The target is a Knr4/Smi1-like domain-containing protein.

Target sequence: MPDRLTEVLAVLGPGEHRFADAAAWAELEAGLGMALPADFKAVVDAHAPIRINHHLSLHHPATDRWNLGKWIRETARAWADVDFDEEEWENPEEDPRTALGLSEVTFGTAGGLIPIAGTDRGKYVFLAPLPDDDSNDGDSDDRNGDDPGLRLCVVDQDVCWYEYRMSFTEWLHRYLAGEDMGGPNSSAFYPGPVDLQYLPMSRDGRPAAWSGPDR

Starting minibinder sequence: MSFAERIVEDARRDPELRRMLEGMGLKPENVAKRKLIFWYLQYTQGLFNLSDPENRRKYDLIRALDERVRRR

Predicted complex (target, then binder):
Amino acid sequence: MPDRLTEVLAVLGPGEHRFADAAAWAELEAGLGMALPADFKAVVDAHAPIRINHHLSLHHPATDRWNLGKWIRETARAWADVDFDEEEWENPEEDPRTALGLSEVTFGTAGGLIPIAGTDRGKYVFLAPLPDDDSNDGDSDDRNGDDPGLRLCVVDQDVCWYEYRMSFTEWLHRYLAGEDMGGPNSSAFYPGPVDLQYLPMSRDGRPAAWSGPDR
Amino acid sequence: MSFAERIVEDARRDPELRRMLEGMGLKPENVAKRKLIFWYLQYTQGLFNLSDPENRRKYDLIRALDERVRRR
Repeated sequence: MPDRLTEVLAVLGPGEHRFADAAAWAELEAGLGMALPADFKAVVDAHAPIRINHHLSLHHPATDRWNLGKWIRETARAWADVDFDEEEWENPEEDPRTALGLSEVTFGTAGGLIPIAGTDRGKYVFLAPLPDDDSNDGDSDDRNGDDPGLRLCVVDQDVCWYEYRMSFTEWLHRYLAGEDMGGPNSSAFYPGPVDLQYLPMSRDGRPAAWSGPDR
Repeated sequence: MSFAERIVEDARRDPELRRMLEGMGLKPENVAKRKLIFWYLQYTQGLFNLSDPENRRKYDLIRALDERVRRR
């Protein structure tokens, strides 16, 4: 799937690359057991840690605050307490196995859901493996490029899962254009114009328009 | 025992706690555990929008429950 890195950076600007750090990425990827998509890493290196439209937060693997590796581990640890076989589902789409077409769901390591962003409305954006029955039959040769064999998904506060079969920068490009990228009617929570805020590196700093509690 | 497991267990013996959970759409016997896990994660990560009334209600609930657990 094509990425939209150029278009995203045209909207957000080229970025100051304040914390870009190849060793931090290598350490994170080694701990995950997988490479992360190049377009995601490029946006994060250019801009993160940031909040977009007072809503979407991107963390960075090299920073003490808003650390992506810590975010992934904390999120995975929490979800490890959910026993999907013992849950009672009011809606089949609340079960990520059904919603995402996966026989097993794990978090925070290769083969599982990797949280990469959060929102001020408690939605989490994940990199997800492709569905079990949606094999990449381009055996090795087709996968030698930049295609990581991944998609995105979003979970909302009611534990409903939404699939987006696209690159991170395609997802973000549509998000910046005001499309519903966190489930139905979600664009109501990130109205334009596009706004970027640096997340504060100290507890005393605040984004000017941040309405949630200070971190 | 996790935060969610403590709350679900306590709600079996505390009608006021059970009523509080049910008022938020949390059924201790089947729905509350995953939503309590998820909302507690949001609470610890600072992802509630306190200007939003529904988020404020969830935040206030989780903060109150966290205080109960810490007092034990």

All structures and binding effects described here are computed predictions, not measurements.

## Mutant 1: positions 38 and 47

Q: What happens when the binder's Phe38 goes to Leu and Leu47 to Ile?

A: Predicted binding is essentially unchanged, so the starting sequence remains the working design. Phe38, on the binder's third helix, lies against the target's Trp79, Tyr124 and the stretch from Val155 to Gln157. The smaller leucine reaches only Tyr124 and Gln157, which suggests that the ring is dispensable. In the loop after that helix, Ile47 meets the target's Tyr124 just as leucine does.

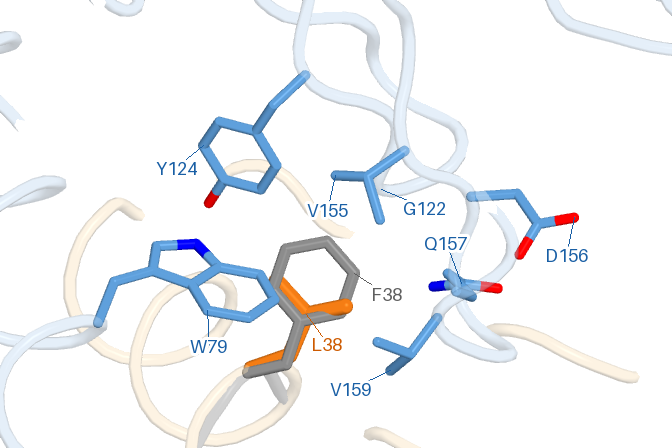
Phe38 to Leu near the target's Trp79, Tyr124 and Gln157, with the old side chain gray, the new one orange and target residues blue. Here and below, any dashes link polar atoms that lie close in one sampled model; the text follows the consensus of the predictions, so the two can differ.

## Mutant 2: positions 30 and 42

Q: How does the binder fare with Asn30 to Leu and Gln42 to Tyr?

A: Predicted affinity falls sharply, and both mutations are dropped. On the third helix, Asn30 hydrogen-bonds to the target's Glu88, while Gln42 fits against its Gly122 and Gln157. Leucine cannot make that hydrogen bond, and tyrosine may be too bulky for the space. The model finds no reliable placement for this mutant, so both explanations are tentative.

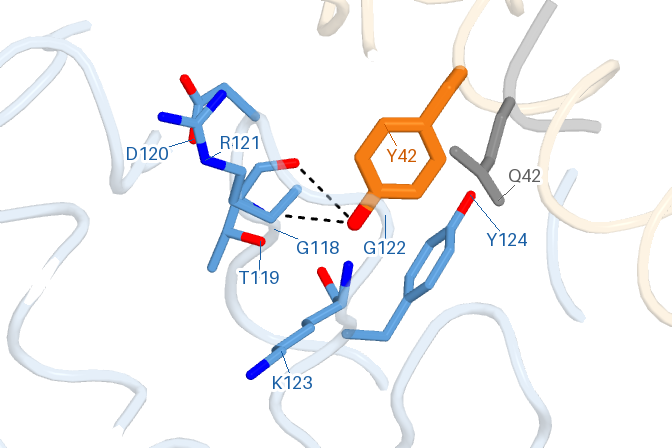
Gln42 to Tyr beside the target's segment from Gly118 to Tyr124.

## Mutant 3: positions 46 and 55

Q: What about Gly46 to Lys together with Asn55 to Asp?

A: This mutant is much less likely to bind, by the model, and is set aside. On the binder's fourth helix, Asn55 hydrogen-bonds to the target's Gln157. Asp55 rests against the target's Arg121 instead, and the binder's Lys58 also loses its bond to Gln157. Lys46 only grazes the target's Trp210 and replaces a loop glycine, whose flexibility may help the chain turn.

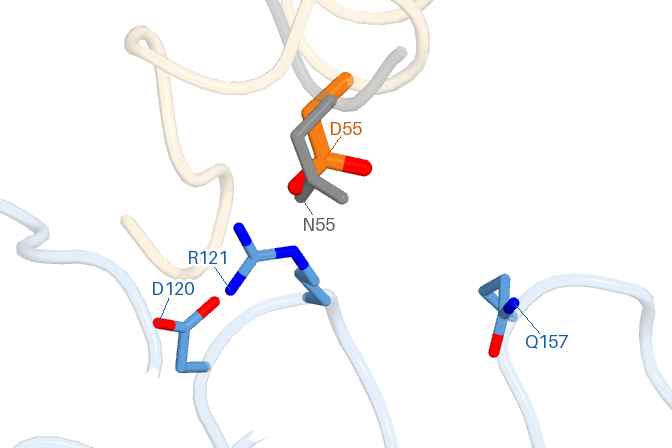
Asn55 to Asp near the target's Asp120, Arg121 and Gln157.

## Mutant 4: positions 38 and 44

Q: What does Phe38 to Leu do when paired with Thr44 to Arg?

A: Predicted affinity rises, and this becomes the working design. Leu38 sits against the target's Trp79, Tyr124 and Gln157. Further along the helix, Thr44 has no stable contact, whereas the longer arginine just reaches the target's Glu74 and Ala78. A positive charge near that glutamate could help. The neutral result with Leu38 in mutant 1 hints at a role for Arg44, but neither mutation is tested alone.

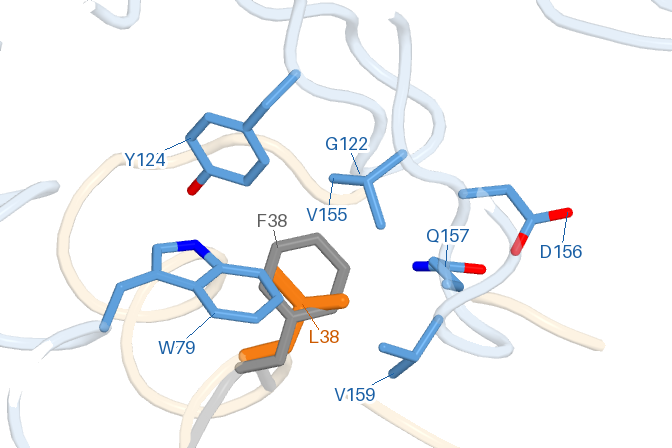
Phe38 to Leu among the target's Trp79, Tyr124, Gln157 and Val159.

## Mutant 5: positions 2 and 48

Q: What follows from Ser2 to His and Phe48 to Lys?

A: Predicted binding is reduced, so neither is kept. Near the binder's N-terminus, His2 turns a glancing contact with the target's Asp81 into a hydrogen bond. Position 48 only brushes the target with either side chain, yet the binder's Gln42 loses hold of the target's Gln157, and Gln45 stops packing against the target's Trp71. Phe48 may help by supporting the binder's own loop.

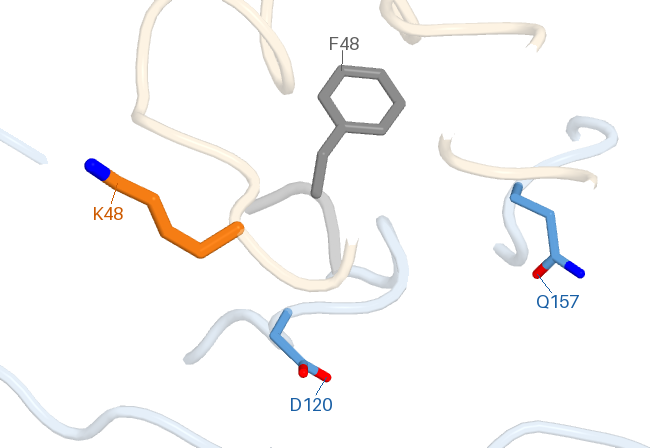
Phe48 to Lys near the target's Asp120 and Gln157.

## Mutant 6: positions 34 and 49

Q: How do Arg34 to Tyr and Asn49 to Ile affect the design?

A: Predicted affinity falls steeply, and the working design stands. The binder's Arg34 lies along the target's Val82 and Trp89 and forms salt bridges with its Glu87 and Glu94. Tyrosine keeps the packing and hydrogen-bonds to Glu87, but has no charge. In the binder's loop, Asn49 bonds to the target's Asp120 through both side chain and backbone, and Ile49 does neither. The whole binder shifts, and either loss could be responsible.

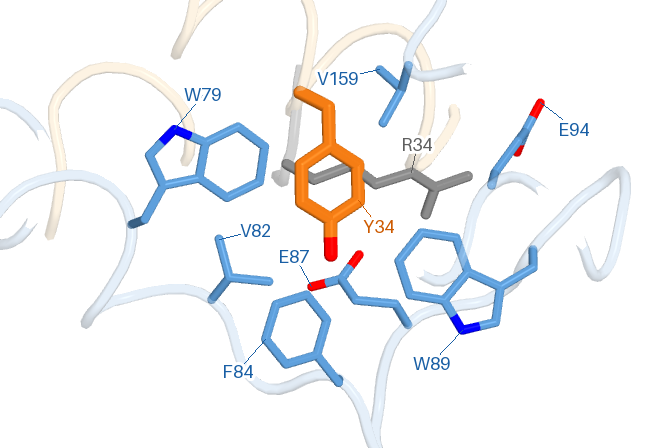
Arg34 to Tyr among the target's Val82, Glu87, Trp89 and Glu94.

## Mutant 7: positions 37 and 45

Q: What is the effect of Ile37 to Phe with Gln45 to Met?

A: The model rates this mutant far less likely to bind, and it is discarded. The binder's Gln45 hydrogen-bonds to the target's Glu74, Thr75 and Tyr124. Methionine still lies against the target's Trp71 and Glu74 but makes none of those bonds, a plausible cost. Phe37 trades the target's Asp81 for Trp79, and the binder's Arg34 loses its salt bridge to the target's Glu87.

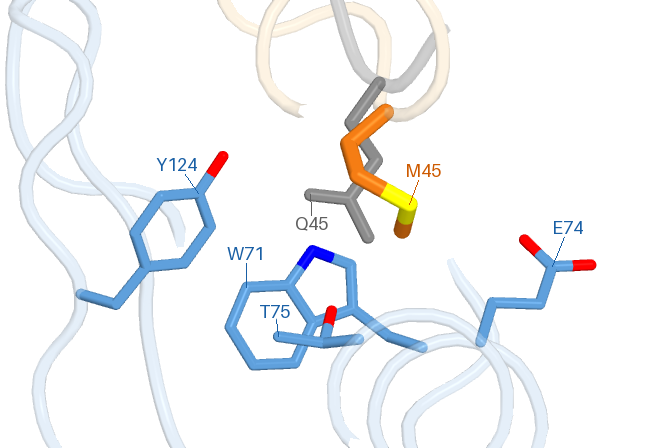
Gln45 to Met beside the target's Trp71, Glu74, Thr75 and Tyr124.

## Mutant 8: positions 41 and 44

Q: Where do Leu41 to Lys and Arg44 to Ser leave the binder?

A: Predicted binding is greatly reduced, and neither carries forward. Leu41 sits mid-interface against the target's Glu74, Thr75, Ala78 and Tyr124. Burying a lysine's charge there is probably costly, even with a glutamate nearby. Ser44 also gives up arginine's reach toward Glu74. No dependable complex emerges, so the new contacts are unknown.

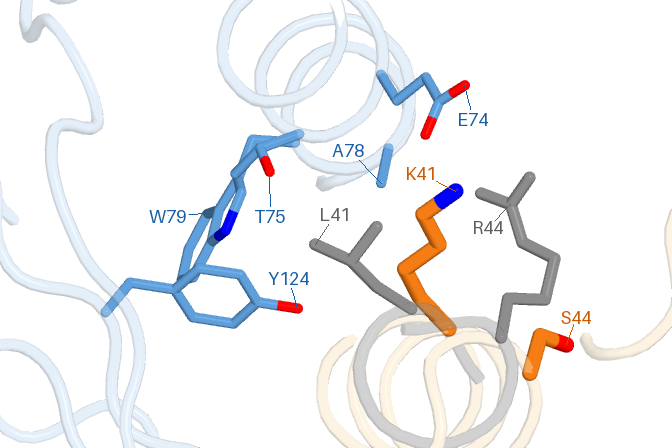
Leu41 to Lys and Arg44 to Ser facing the target's Glu74, Thr75, Ala78 and Tyr124.

## Mutant 9: positions 35 and 48

Q: What comes of Lys35 to Gln and Phe48 to Gln?

A: Predicted affinity falls, leaving the working design as it is. On the third helix, Lys35 lies against the target's Asp158. Gln35 instead bonds to the backbone of the target's Gln157 and touches Val159, but offers no charge to complement the aspartate. Gln48 hardly meets the target. As in mutant 5, a polar residue replaces Phe48, so the missing ring may contribute.

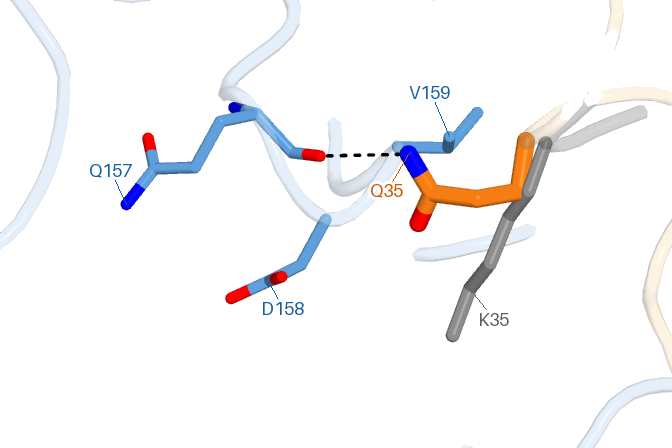
Lys35 to Gln near the target's Gln157, Asp158 and Val159.

## Mutant 10: positions 35 and 45

Q: And Lys35 to Arg combined with Gln45 to Val?

A: There is a large fall in predicted affinity, and both are left behind. Arg35 looks well matched, with a salt bridge to the target's Asp158 and a bond to the backbone of Gln157. The short, nonpolar Val45, however, loses the hydrogen bonds to the target's Glu74, Thr75 and Tyr124, and the binder shifts position. Together with mutant 7, this suggests that Gln45's amide matters, though both mutants carry another change.

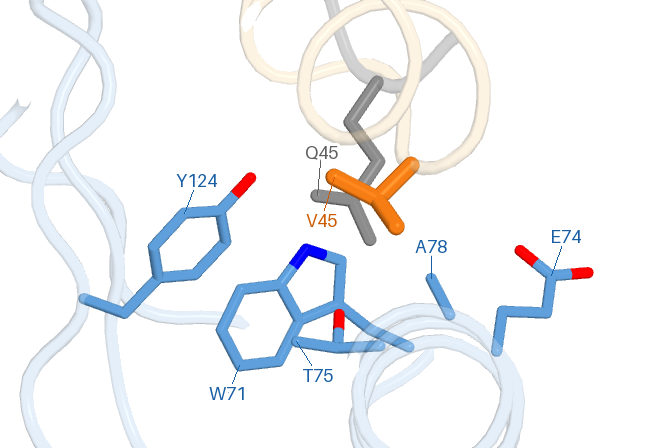
Gln45 to Val near the target's Trp71, Glu74, Thr75 and Tyr124.

## Mutant 11: positions 30 and 58

Q: How does the model respond to Asn30 to Ala and Lys58 to Ile?

A: Predicted binding stays about the same, and the working design is retained. Ala30 keeps asparagine's contact with the target's Glu88 and adds Glu87. On the fourth helix, Ile58 gives up lysine's hydrogen bond to the target's Gln157. That bond seems expendable, although a salt bridge appearing between the binder's Lys27 and the target's Glu90 could offset its loss.

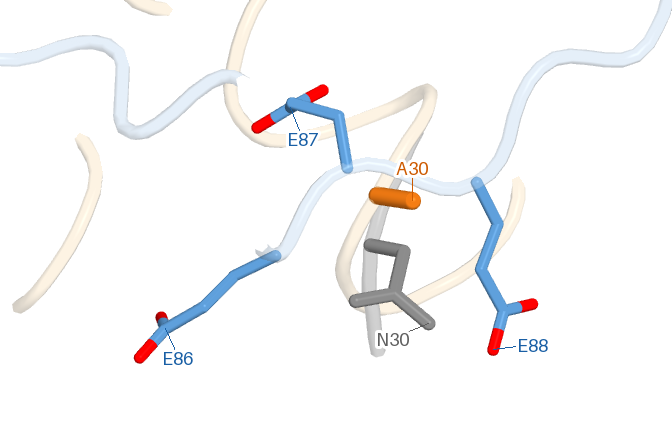
Asn30 to Ala beside the target's Glu86, Glu87 and Glu88.

## Mutant 12: positions 30 and 35

Q: What if Asn30 to Ala comes with Lys35 to Trp?

A: By the model, binding becomes much less likely, so the pair is dropped. Trp35 covers the target's Asp158 and Val159, and Ala30 has no lasting contact. The binder's Gln42 and Leu47 lose hydrogen bonds to the target's Gln157 and Gly122, respectively. Since Ala30 is tolerated in mutant 11, the likelier cause is a bulky, uncharged ring replacing lysine beside an aspartate.

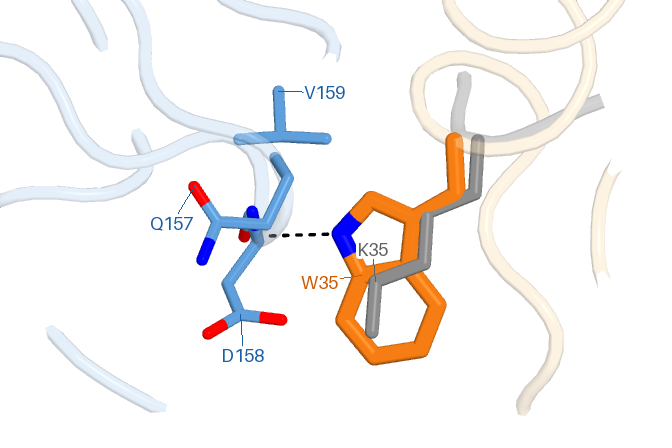
Lys35 to Trp against the target's Gln157, Asp158 and Val159.

## Mutant 13: positions 38 and 41

Q: What results from Leu38 to Phe plus Leu41 to Lys?

A: Predicted affinity falls a long way, and the working design keeps both leucines. They share contact with the target's Tyr124, with Leu38 also against its Trp79 and Leu41 against its Thr75 and Ala78. As in mutant 8, the model cannot place the binder with confidence. Phe38 is accommodated in the starting design, which points to Lys41 as the problem in this largely nonpolar patch.

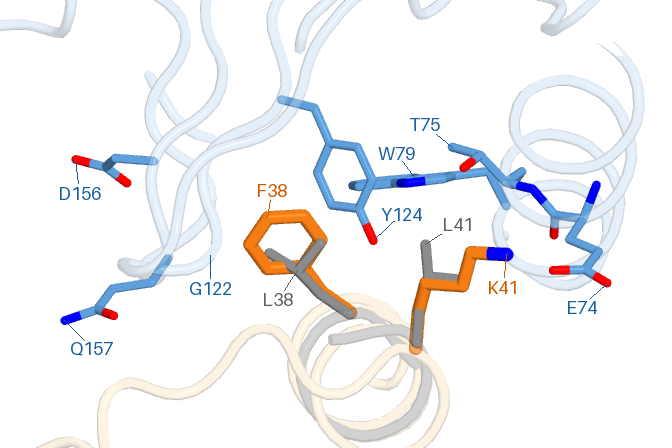
Leu38 to Phe and Leu41 to Lys near the target's Thr75, Trp79 and Tyr124.

## Mutant 14: positions 40 and 47

Q: What happens with Tyr40 to His and Leu47 to Met?

A: Predicted binding is improved, and both join the working design. Met47 keeps leucine's contacts with the target's Gly118 and Tyr124 and its backbone bond to Gly122, while its packing moves from Thr119 to Gly122. A flexible side chain may settle better over these glycines. Neither residue at position 40 holds a contact with the target, and the binder's Arg34 loses its links to the target's Glu87 and Glu88, so the contacts do not fully explain the gain.

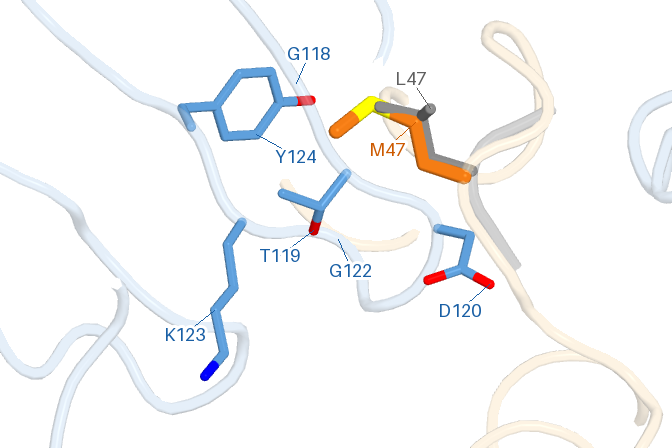
Leu47 to Met over the target's Gly118, Thr119, Gly122 and Tyr124.

## Mutant 15: positions 31 and 55

Q: How do Val31 to Lys and Asn55 to Gln play out?

A: Predicted affinity rises, making this the working design. Early in the third helix, Val31 has no persistent contact, whereas Lys31 forms salt bridges with the target's Glu90 and Glu94. The longer Gln55 preserves the hydrogen bond to the target's Gln157 and also rests against Arg121. The binder's Arg34 gains a salt bridge to the target's Glu86 and a bond to the backbone of Asp83. Either mutation, or both, could account for the rise.

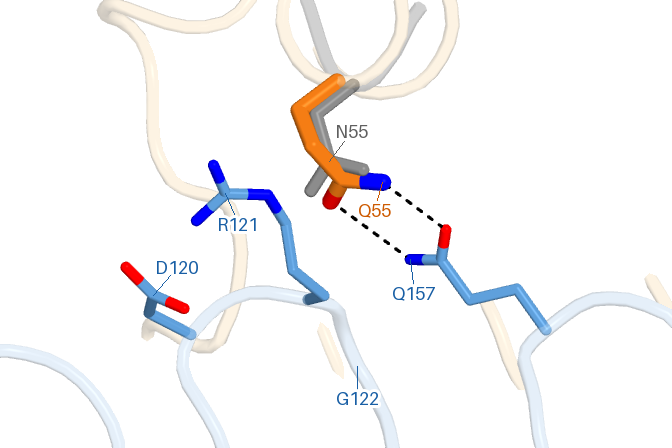
Asn55 to Gln near the target's Arg121 and Gln157.

## What this target wants

Mutant 15 is the best design overall, with a confidently modelled interface and much better predicted binding than the start. It carries Val31 to Lys, Phe38 to Leu, Tyr40 to His, Thr44 to Arg, Leu47 to Met and Asn55 to Gln.

Final sequence: MSFAERIVEDARRDPELRRMLEGMGLKPENKAKRKLILWHLQYRQGMFNLSDPEQRRKYDLIRALDERVRRR

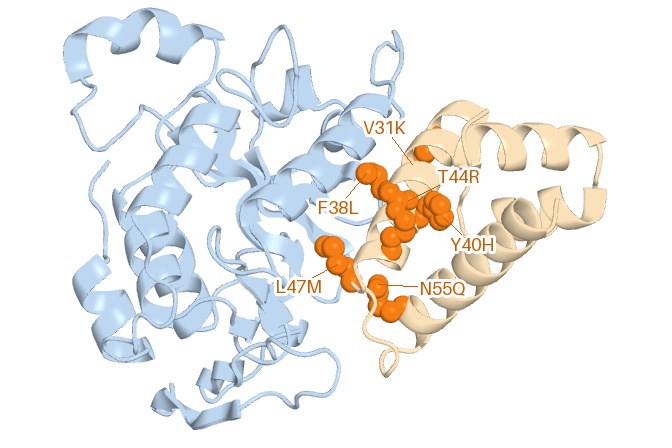
The final complex, with the target pale blue, the binder pale orange and the side chains that differ from the start as orange spheres.

Mutations come in pairs here, so preferences at single positions are inferences. The predictions favor a binder helix with a nonpolar center: Ile37, Leu38 and Leu41 against the target's Ala78, Trp79, Val82 and Tyr124. Just beyond it, the binder's Met47 covers the target's Gly118 and Gly122.

Around that center, they favor long, positive side chains facing the target's acids: Lys31 to Glu90 and Glu94, Arg34 to Glu86, Lys35 to Asp158 and Arg44 to Glu74. Amides suit the polar sites, with the binder's Gln45 bonding to the target's Glu74, Thr75 and Tyr124, Asn49 to Asp120, and Gln42 and Gln55 to Gln157.

The predictions argue most clearly against a lysine at binder position 41 and a nonpolar residue at 45. More tentatively, they disfavor aromatic rings at 34, 35, 37 and 42, a polar replacement for Phe48, and the loss of Gly46, Asn49 or the amide at 55.